# Side-chain replacements in a minibinder against Bacillariophyta peptide-methionine (S)-S-oxide reductase

Target sequence: MGCTQSTTADQTVAQPPQIKHQQEENQQQQQEQARAMQEPPTASDANAGSTMSNHLALGAGCYWGTEKFVKKDFQKRFPKSILNAKVGFMSPYETPKYRNPTYEQVCRGDSDHVEVLYIELKDPEQHFEELLRFFFSFHDPTTLNRQGNDRGFQYASYIFFSDDRQKEIAQRVKSEMQELLDTKQIRTFHTKHVLTEVARMRKFTQAREDHQQYLAKNPFGYCNHRIRFKKWPAKKETEEKQQ

Starting binder: MTIDEEDHYFTLMRYLYLALNEDFTIEQYRQGMKQVEDHMKMPGFPEELAEKTYKLLKKKLKELEAKQ

This is the structural model for those sequences.
């Protein structure tokens, strides 16, 4: 649906082996650009009392829907909270199959890359955790390498953190989401295991410009995201179903 | 409902919501009508919701075309 439904011509032409050399050069150029734009602080710099990093990336299936929900709907509650956001690709692996994948390569499902929204927050101290709570509300985090009708690793649920404070918050919010499913305080999913991965942010490969703001430009475009629950229930510590 | 059937249902619900609550260009309404037509070709689509959504999009399109 996402990768296979395009209003443009399908360009899934397989690349010949000679292209590997050119892709390695492109990957090197992209890596240098990504490092200049998105290198997170080291752990020791973050622990020195610096503010939380304002960068993260989220994978929630087709990135058109992720972009729409974060840029439009999250900002209804938290106006001007998103300084910048771009759709593209990120791998959780140090040495992915492609360093600078094309959309067509990602669509095959074997690129080692997830479709993501790369996000810059205006005020991460106020908005990072709220964004993660919202993230869990608009997609299904319980399906492995799948979002609705979209199947493949590129549609996996991911939180890519950029410092240790973000990591701790993401792990806690994921655990809280799991507890809400275990205690049936949220019952809108087909299974009850939160499969979202919490991983260190790595190189971001920005998608083509015509994929940016796609649902704003094409409001009836493909989107399989929806609000699955409207608000996070108050945390009910440890009440298991015994009654 | 299966996950696939839920996606069809909620896609049409989103289109209906958009058509009821927002305004679009002629081309955007045409895109919406095409998307509904594509859903109507799939087995298990929610026929009544699809017809309602299509009629509303068509009405909005015709209203805009009359202003041209």
């Amino acid at each position: 649906m996402g990768c296979t439904q395009s209003t443009t011509a399908d360009q899934t032409v397989a690349q010949p082996p000679q292209i590997k050399h050119q892709q390695e050069e492109n990957q090197q150029q992209q890596q240098e650009q990504a490092r200049a734009m998105q290198e997170p602080p080291t752990a020791s710099d973050a622990n020195a009392g610096s503010t939380m990093s304002n960068h993260l990336a989220l994978g929630a299936g087709c990135y058109w829907g992720t972009e729409k929900f974060v840029k439009k709907d999250f900002q209804k509650r938290f106006p001007k909270s998103i300084l910048n956001a771009k759709v593209g690709f990120m791998s959780p692996y140090e040495t992915p199959k492609y360093r600078n994948p094309t959309y067509e390569q990602v669509c095959r499902g074997d690129s080692d890359h997830v479709e993501v929204l790369y996000i810059e927050l205006k005020d991460p101290e106020q908005h990072f955790e709220e964004l993660l709570r919202f993230f869990f509300s608009f997609h299904d985090p319980t399906t492995l390498n799948r979002q609705g009708n979209d199947r493949g690793f590129q549609y996996a649920s991911y939180i890519f953190f950029s410092d240790d404070r973000q990591k701790e918050i993401a792990q806690r919010v994921k655990s809280e989401m799991q507890e809400l499913l275990d205690t049936k305080q949220i019952r809108t999913f087909h299974t009850k295991h939160v499969l979202t991965e919490v991983a260190r942010m790595r190189k971001f490969t920005q998608a083509r410009e015509d994929h940016q703001q796609y649902l704003a430009k094409n409001p009836f475009g493909y989107c399989n995201h929806r609000i699955r629950f409207k608000k996070w229930p108050a945390k009910k510590e440890t009440e298991e179903k015994q009654q | 409902m299966t996950i696939d059937e839920e996606d069809h249902y909620f896609t049409l619900m989103r289109y209906l919501y958009l058509a009821l609550n927002e305004d679009f260009t002629i081309e955007q309404y045409r895109q919406g009508m095409k998307q509904v037509e594509d859903h109507m070709k799939m087995p298990g689509f929610p026929e009544e919701l699809a017809e309602k959504t299509y009629k509303l999009l068509k009405k909005k399109l015709k209203e805009l075309e009359a202003k041209q």

Every structure and binding effect described here was predicted by computer rather than measured.

## Tyr15Trp/Leu18Pro/Leu57Ile

All three original binder residues lay against target Phe220. Tyr15 also hydrogen-bonded to its backbone, and Leu18 reached target Pro219. The variant was a far poorer predicted binder, so the starting design remained the incumbent.

Trp15 and Ile57 preserved their predecessors' contacts, but Pro18 had no lasting partner. Proline lacks a backbone NH and probably distorted the first helix, although its effect was not isolated.

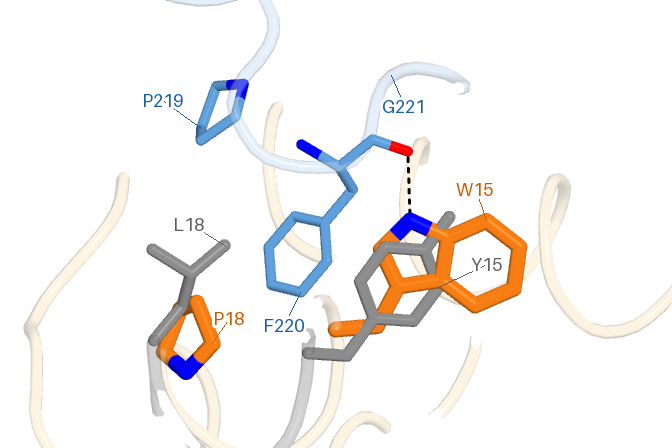
Tyr15Trp and Leu18Pro, with old side chains in gray and new ones in orange, beside target Pro219, Phe220 and Gly221 in blue. The close-ups each come from a single predicted structure, whose polar contacts are dashed; only those that persist from model to model count as bonds in the text.

## Glu6Asn/Asp7Gln/Phe24Met

In the binder's first helix, Glu6 hydrogen-bonded to target His190 and formed a salt bridge with Arg226, while Asp7 hydrogen-bonded to target Asn149. Phe24, in a binder loop, covered target Pro219 and Phe220. The modelled interface deteriorated sharply.

No reliable binding arrangement emerged. Removing acidic groups beside an arginine-rich surface was a plausible cause.

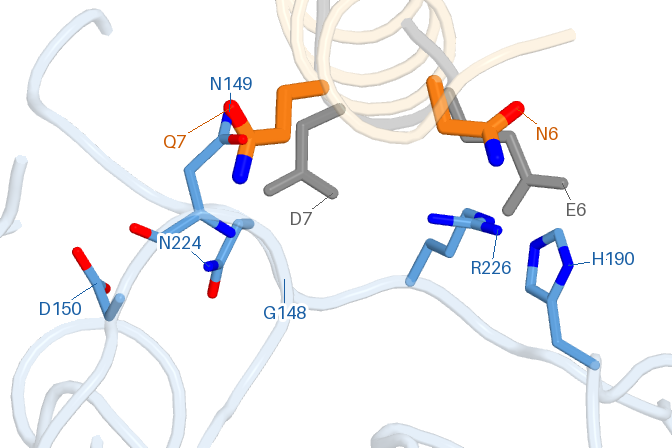
Asp7Gln and Glu6Asn overlaid on the earlier pose, near target Asn149, His190 and Arg226.

## Glu6Leu/Phe10Leu

Binder Glu6 and Phe10, a helical turn apart, engaged target Arg226 through charge and packing, respectively. Replacing both was predicted to diminish binding greatly.

Leu10 still rested on the arginine, but Leu6 only grazed it and lost target His190. Binder Asp7 also lost its hydrogen bonds to target Asn149, suggesting wider damage to the polar network.

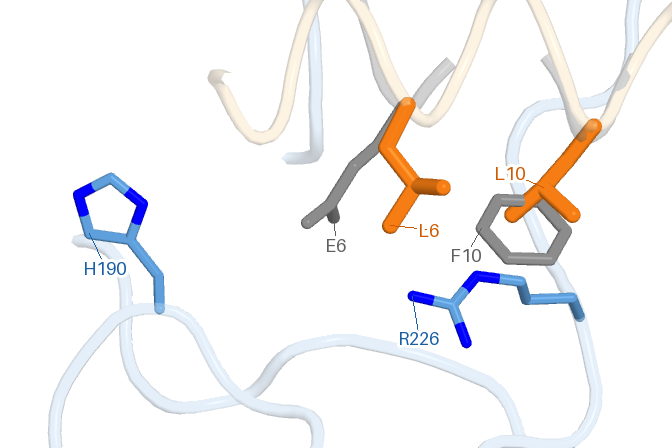
Glu6Leu and Phe10Leu with target His190 and Arg226.

## Glu6Asp/Glu22Asn/Phe24Trp

Binder Glu6 spanned target His190 and Arg226, loop residue Glu22 paired with target Lys72, and Phe24 met target Pro219 and Phe220. This variant underperformed in silico.

Asp6 kept the salt bridge but lost His190, perhaps because aspartate is shorter. Neutral Asn22 let go of Lys72, while Trp24 retained the loop's packing. Keeping a negative charge at position 6 may have limited the damage.

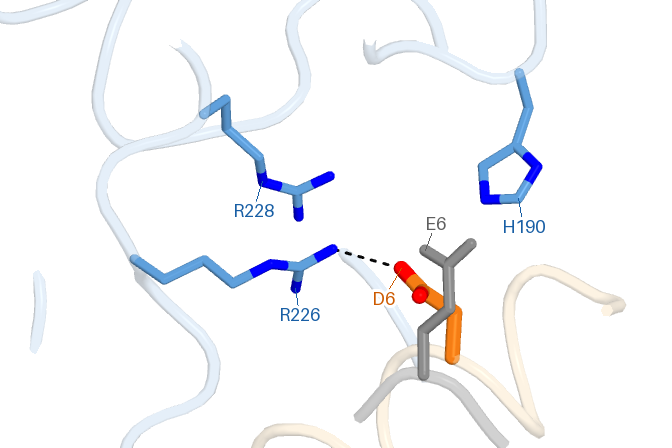
Glu6Asp near target His190, Arg226 and Arg228.

## Glu6Val/Leu18Val/Glu22Gln

The original binder residues served separate target patches: Glu6 at His190 and Arg226, Leu18 at Pro219 and Phe220, and Glu22 at Lys72. The modelled interaction became much weaker.

The binder could not be placed with confidence. Lost charge pairing may have contributed, as may valine's short reach and low helix propensity.

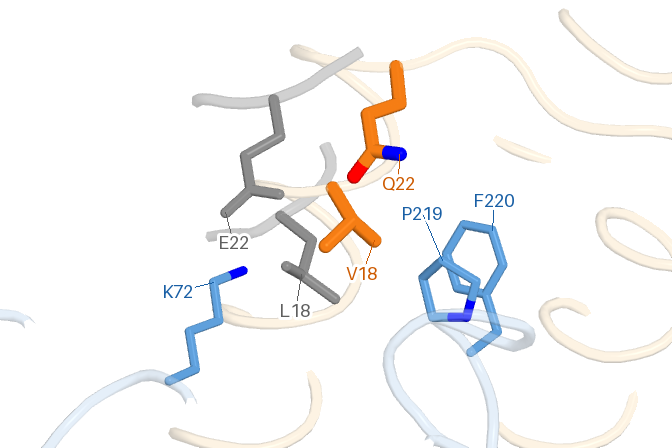
Leu18Val and Glu22Gln with target Lys72, Pro219 and Phe220.

## Phe10Leu/Phe24Trp

Binder Phe10 leaned on target Arg226, and Phe24 on target Pro219 and Phe220. Their replacement gave a much poorer predicted binder.

Its position on the target was uncertain. Each replacement had preserved local packing in an earlier variant, so contacts did not explain this result.

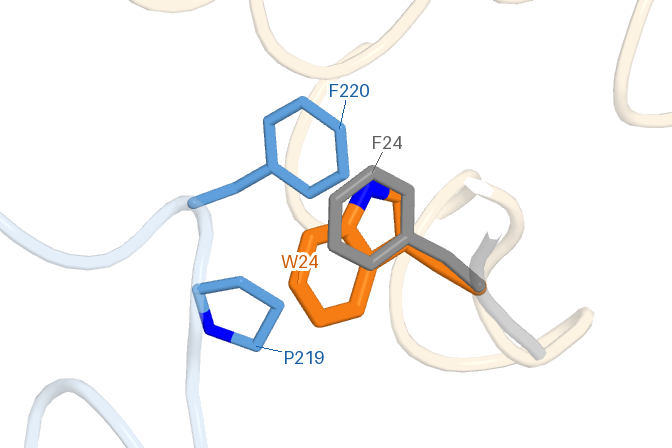
Phe24Trp beside target Pro219 and Phe220.

## Asp7Glu/Thr11Arg/Glu22Gln

Binder Asp7 hydrogen-bonded to target Asn149, Thr11 brushed target Cys223, and Glu22 paired with target Lys72. Predicted binding was essentially unchanged, and the incumbent stayed.

Glu7 traded its hydrogen bonds for salt bridges to target Arg226 and Arg228. Arg11 hydrogen-bonded to Asn149 and lay against target Tyr222, while Gln22 lost Lys72. Gains and losses may have cancelled.

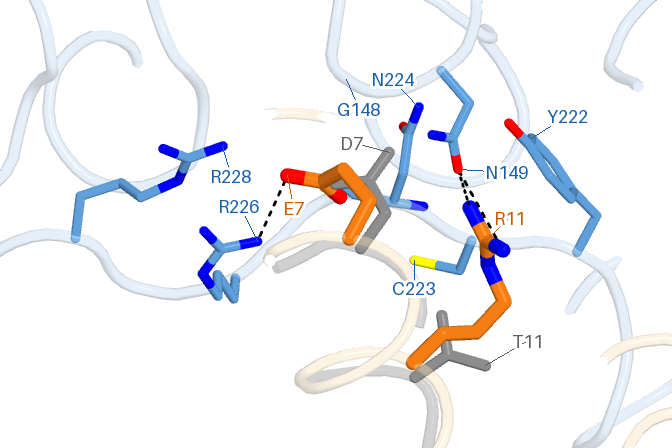
Asp7Glu and Thr11Arg near target Asn149, Tyr222, Arg226 and Arg228.

## Ile3Ser/Gln31Tyr/Gly32Ile

Binder Ile3 nestled against target Arg146, Gly148 and His190. In the second helix, Gln31 contacted target Asn218 and Gly32 skimmed target Phe220. The variant underperformed badly in silico.

No dependable pose was found. Added bulk at positions 31 and 32 might have crowded the target loop or the binder's own helices.

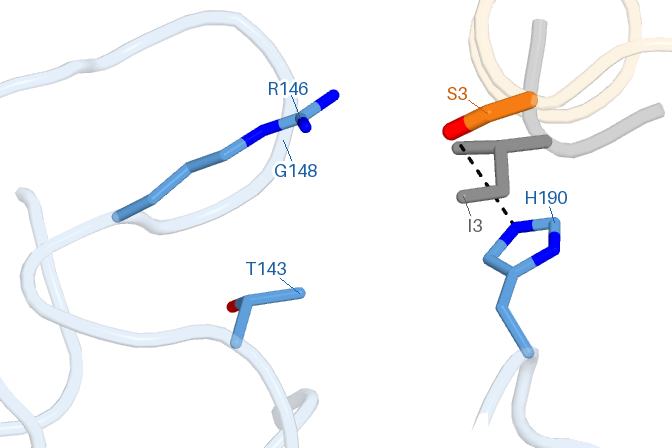
Ile3Ser with target Arg146, Gly148 and His190.

## Met1Thr/Ile3Ser

Binder Met1 only grazed target His190, whereas Ile3 sat against it and target Arg146 and Gly148. The modelled interaction stayed about as strong, and neither replacement was kept.

Neither new residue held a steady contact. Ile3's packing therefore seemed dispensable, pointing to positions 31 and 32 as the previous variant's likelier problem.

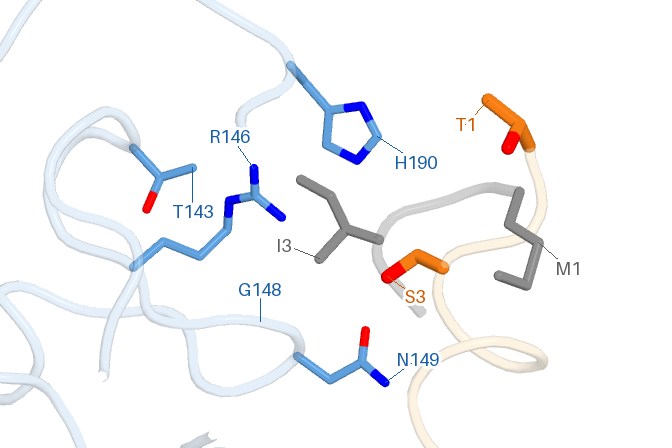
Ile3Ser and Met1Thr near target Arg146, Gly148 and His190.

## Ile3His/Asp38Ala/Phe45Tyr

Binder Ile3 touched target Arg146, Gly148 and His190, while Asp38 in the second helix and Phe45 in a loop had no steady target partners. The modelled interface improved, and this variant became the incumbent.

His3 packed against Arg146 and His190, and also hydrogen-bonded to Arg146. Binder Asp4 gained a hydrogen bond to target Asn149, though Asp7 lost its bond to that residue's backbone. Ala38 and Tyr45 stayed off the interface, but alanine may have stabilized its helix. No single replacement could be credited.

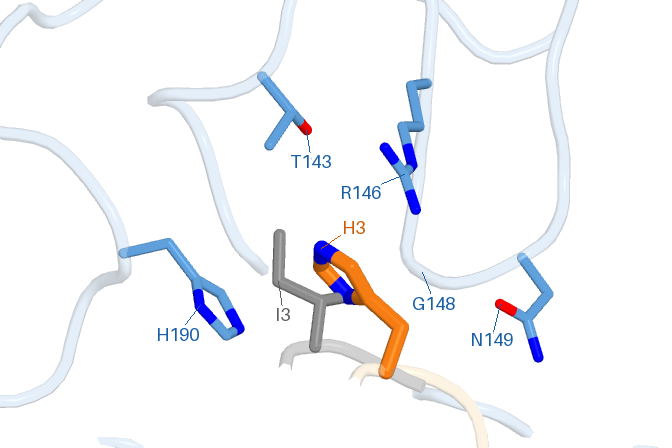
Ile3His beside target Arg146, Asn149 and His190.

## Phe24Met/Gln28Asn

Binder Phe24 covered target Pro219 and Phe220, while Gln28 in the second helix touched Pro219 and hydrogen-bonded to the backbone of target Lys217. The replacements were predicted to diminish binding relative to the new incumbent.

Both new residues contacted Pro219 and Phe220, but the Lys217 bond disappeared. Asparagine's shorter reach or the missing aromatic ring could have been responsible.

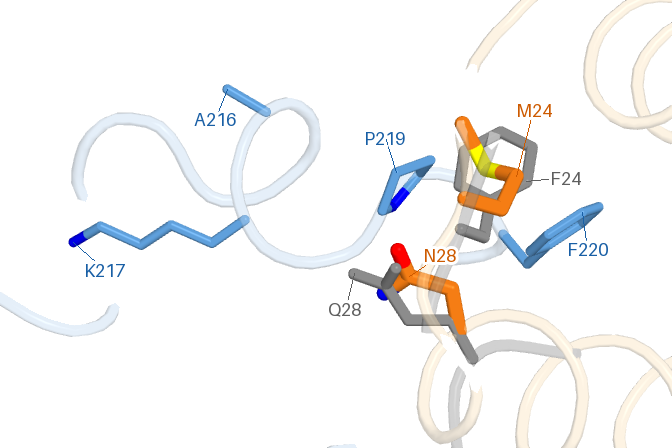
Gln28Asn and Phe24Met with target Lys217, Pro219 and Phe220.

## Leu18Phe/Phe24Arg

Binder Leu18 and Phe24 formed a hydrophobic surface against target Pro219 and Phe220. The modelled interaction grew far weaker.

No trustworthy complex resulted. Arginine probably suited this nonpolar patch poorly, and the larger Phe18 may have crowded it.

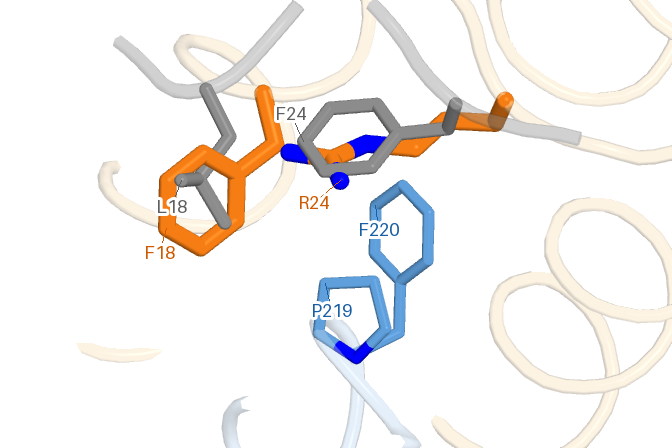
Phe24Arg and Leu18Phe beside target Pro219 and Phe220.

## Thr11Val/Gln28Phe/Lys34Arg

Binder Thr11 lightly touched target Cys223, Gln28 engaged target Lys217 and Pro219, and Lys34 in the second helix had no steady partner. This was a far poorer predicted binder.

It docked differently, with Phe28 on target Asn145 and Gly152, and Arg34 engaging target Tyr93, Thr95 and Asp112. These contacts apparently could not substitute for the original interface.

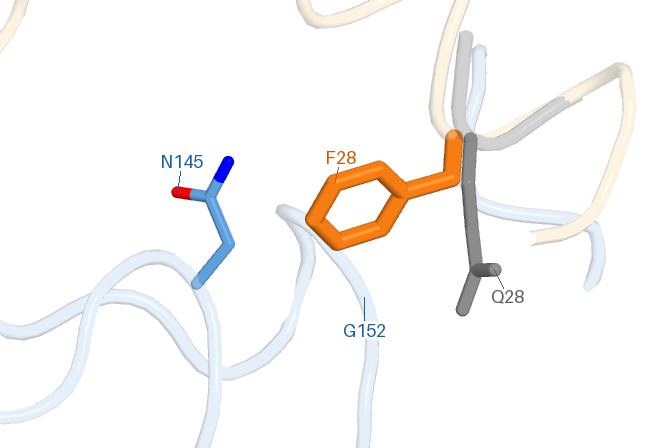
Gln28Phe near target Asn145 and Gly152, with the earlier binder overlaid on the variant's pose.

## Glu6Tyr/Gln31Asn

Binder Glu6 still linked target His190 and Arg226, whereas Gln31 had no steady contact in this incumbent. The modelled interface deteriorated greatly.

The binder shifted, leaving Tyr6 barely reaching Arg226 and Asn31 brushing target Phe220. As with the other neutral residues tried at position 6, loss of the carboxylate was a likely cause.

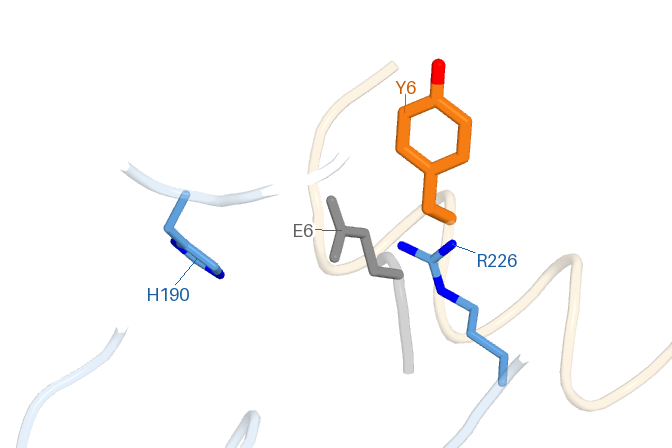
Glu6Tyr with target His190 and Arg226.

## Asp4Pro/Arg14Lys/Phe24Tyr

In the binder's first helix, Asp4 hydrogen-bonded to target Asn149, and Arg14 to the backbone of target Pro219 and Gly221. Phe24 lay on target Pro219 and Phe220. The variant underperformed by a wide margin in silico.

In a shifted pose, Tyr24 kept its packing, Pro4 disengaged, and Lys14 merely grazed target Gly221 and Cys223. Lysine probably could not span backbone carbonyls as arginine's broad guanidinium group did, though the proline may also have mattered.

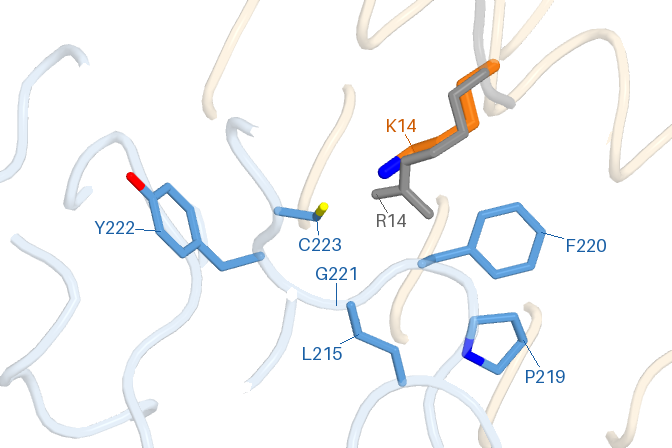
Arg14Lys near target Pro219, Gly221 and Cys223.

## His3Ile/Thr11Ile

Binder His3 hydrogen-bonded to target Arg146 and rested on His190, while Thr11 scarcely reached target Cys223. The pair was predicted to boost binding and was carried forward.

Ile3 recovered its original contacts, and Ile11 packed against target Tyr222 and Asn224. Binder Asp4 exchanged its Asn149 hydrogen bond for salt bridges to target Arg146 and Arg151, while Leu18 lost target Pro219 and Glu22 lost target Lys72. Larger and more hydrophobic than threonine, Ile11 plausibly filled spare space, but it was never tested alone.

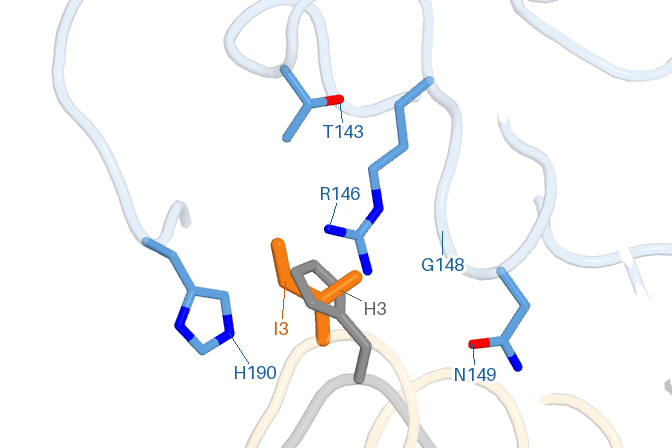
His3Ile beside target Arg146, Gly148 and His190.

## Thr11Ile/Asp38Ala/Phe45Tyr taken together

The best design overall: MTIDEEDHYFILMRYLYLALNEDFTIEQYRQGMKQVEAHMKMPGYPEELAEKTYKLLKKKLKELEAKQ

With these net replacements, it was a far better predicted binder than the start, and its interface was modelled with confidence.

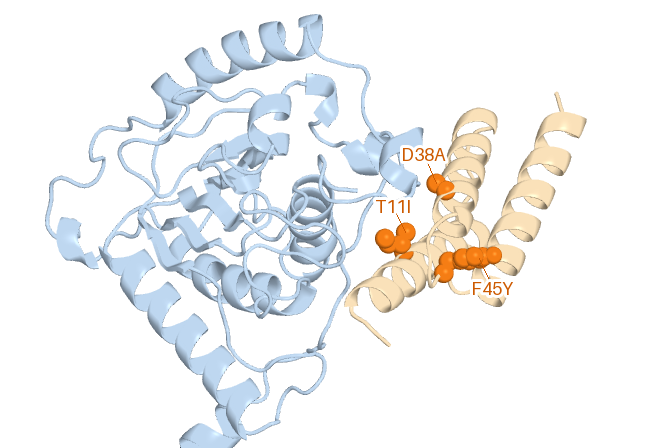
The final complex, with the target in pale blue, the binder in pale orange and Thr11Ile/Asp38Ala/Phe45Tyr as orange spheres.

The predictions favored acidic residues early in the binder's first helix: Asp4 facing target Arg146 and Arg151, Asp7 at target Asn149 and Asn224, and especially Glu6 linking target His190 and Arg226. Binder Phe10 also packed against that arginine. Position 3 was more forgiving, and Glu22's salt bridge appeared optional.

Along the target loop from Pro219 to Asn224, they favored hydrophobic Ile11 and backbone-binding Arg14 on the binder, with its Tyr15, Leu18, Phe24 and Leu57 surrounding target Phe220, and Gln28 beside Pro219.

Although combined replacements left individual blame uncertain, the predictions argued against neutralizing binder position 6, putting proline in the first helix, shortening Arg14, replacing Leu18 or Phe24, and adding bulk at positions 31 and 32.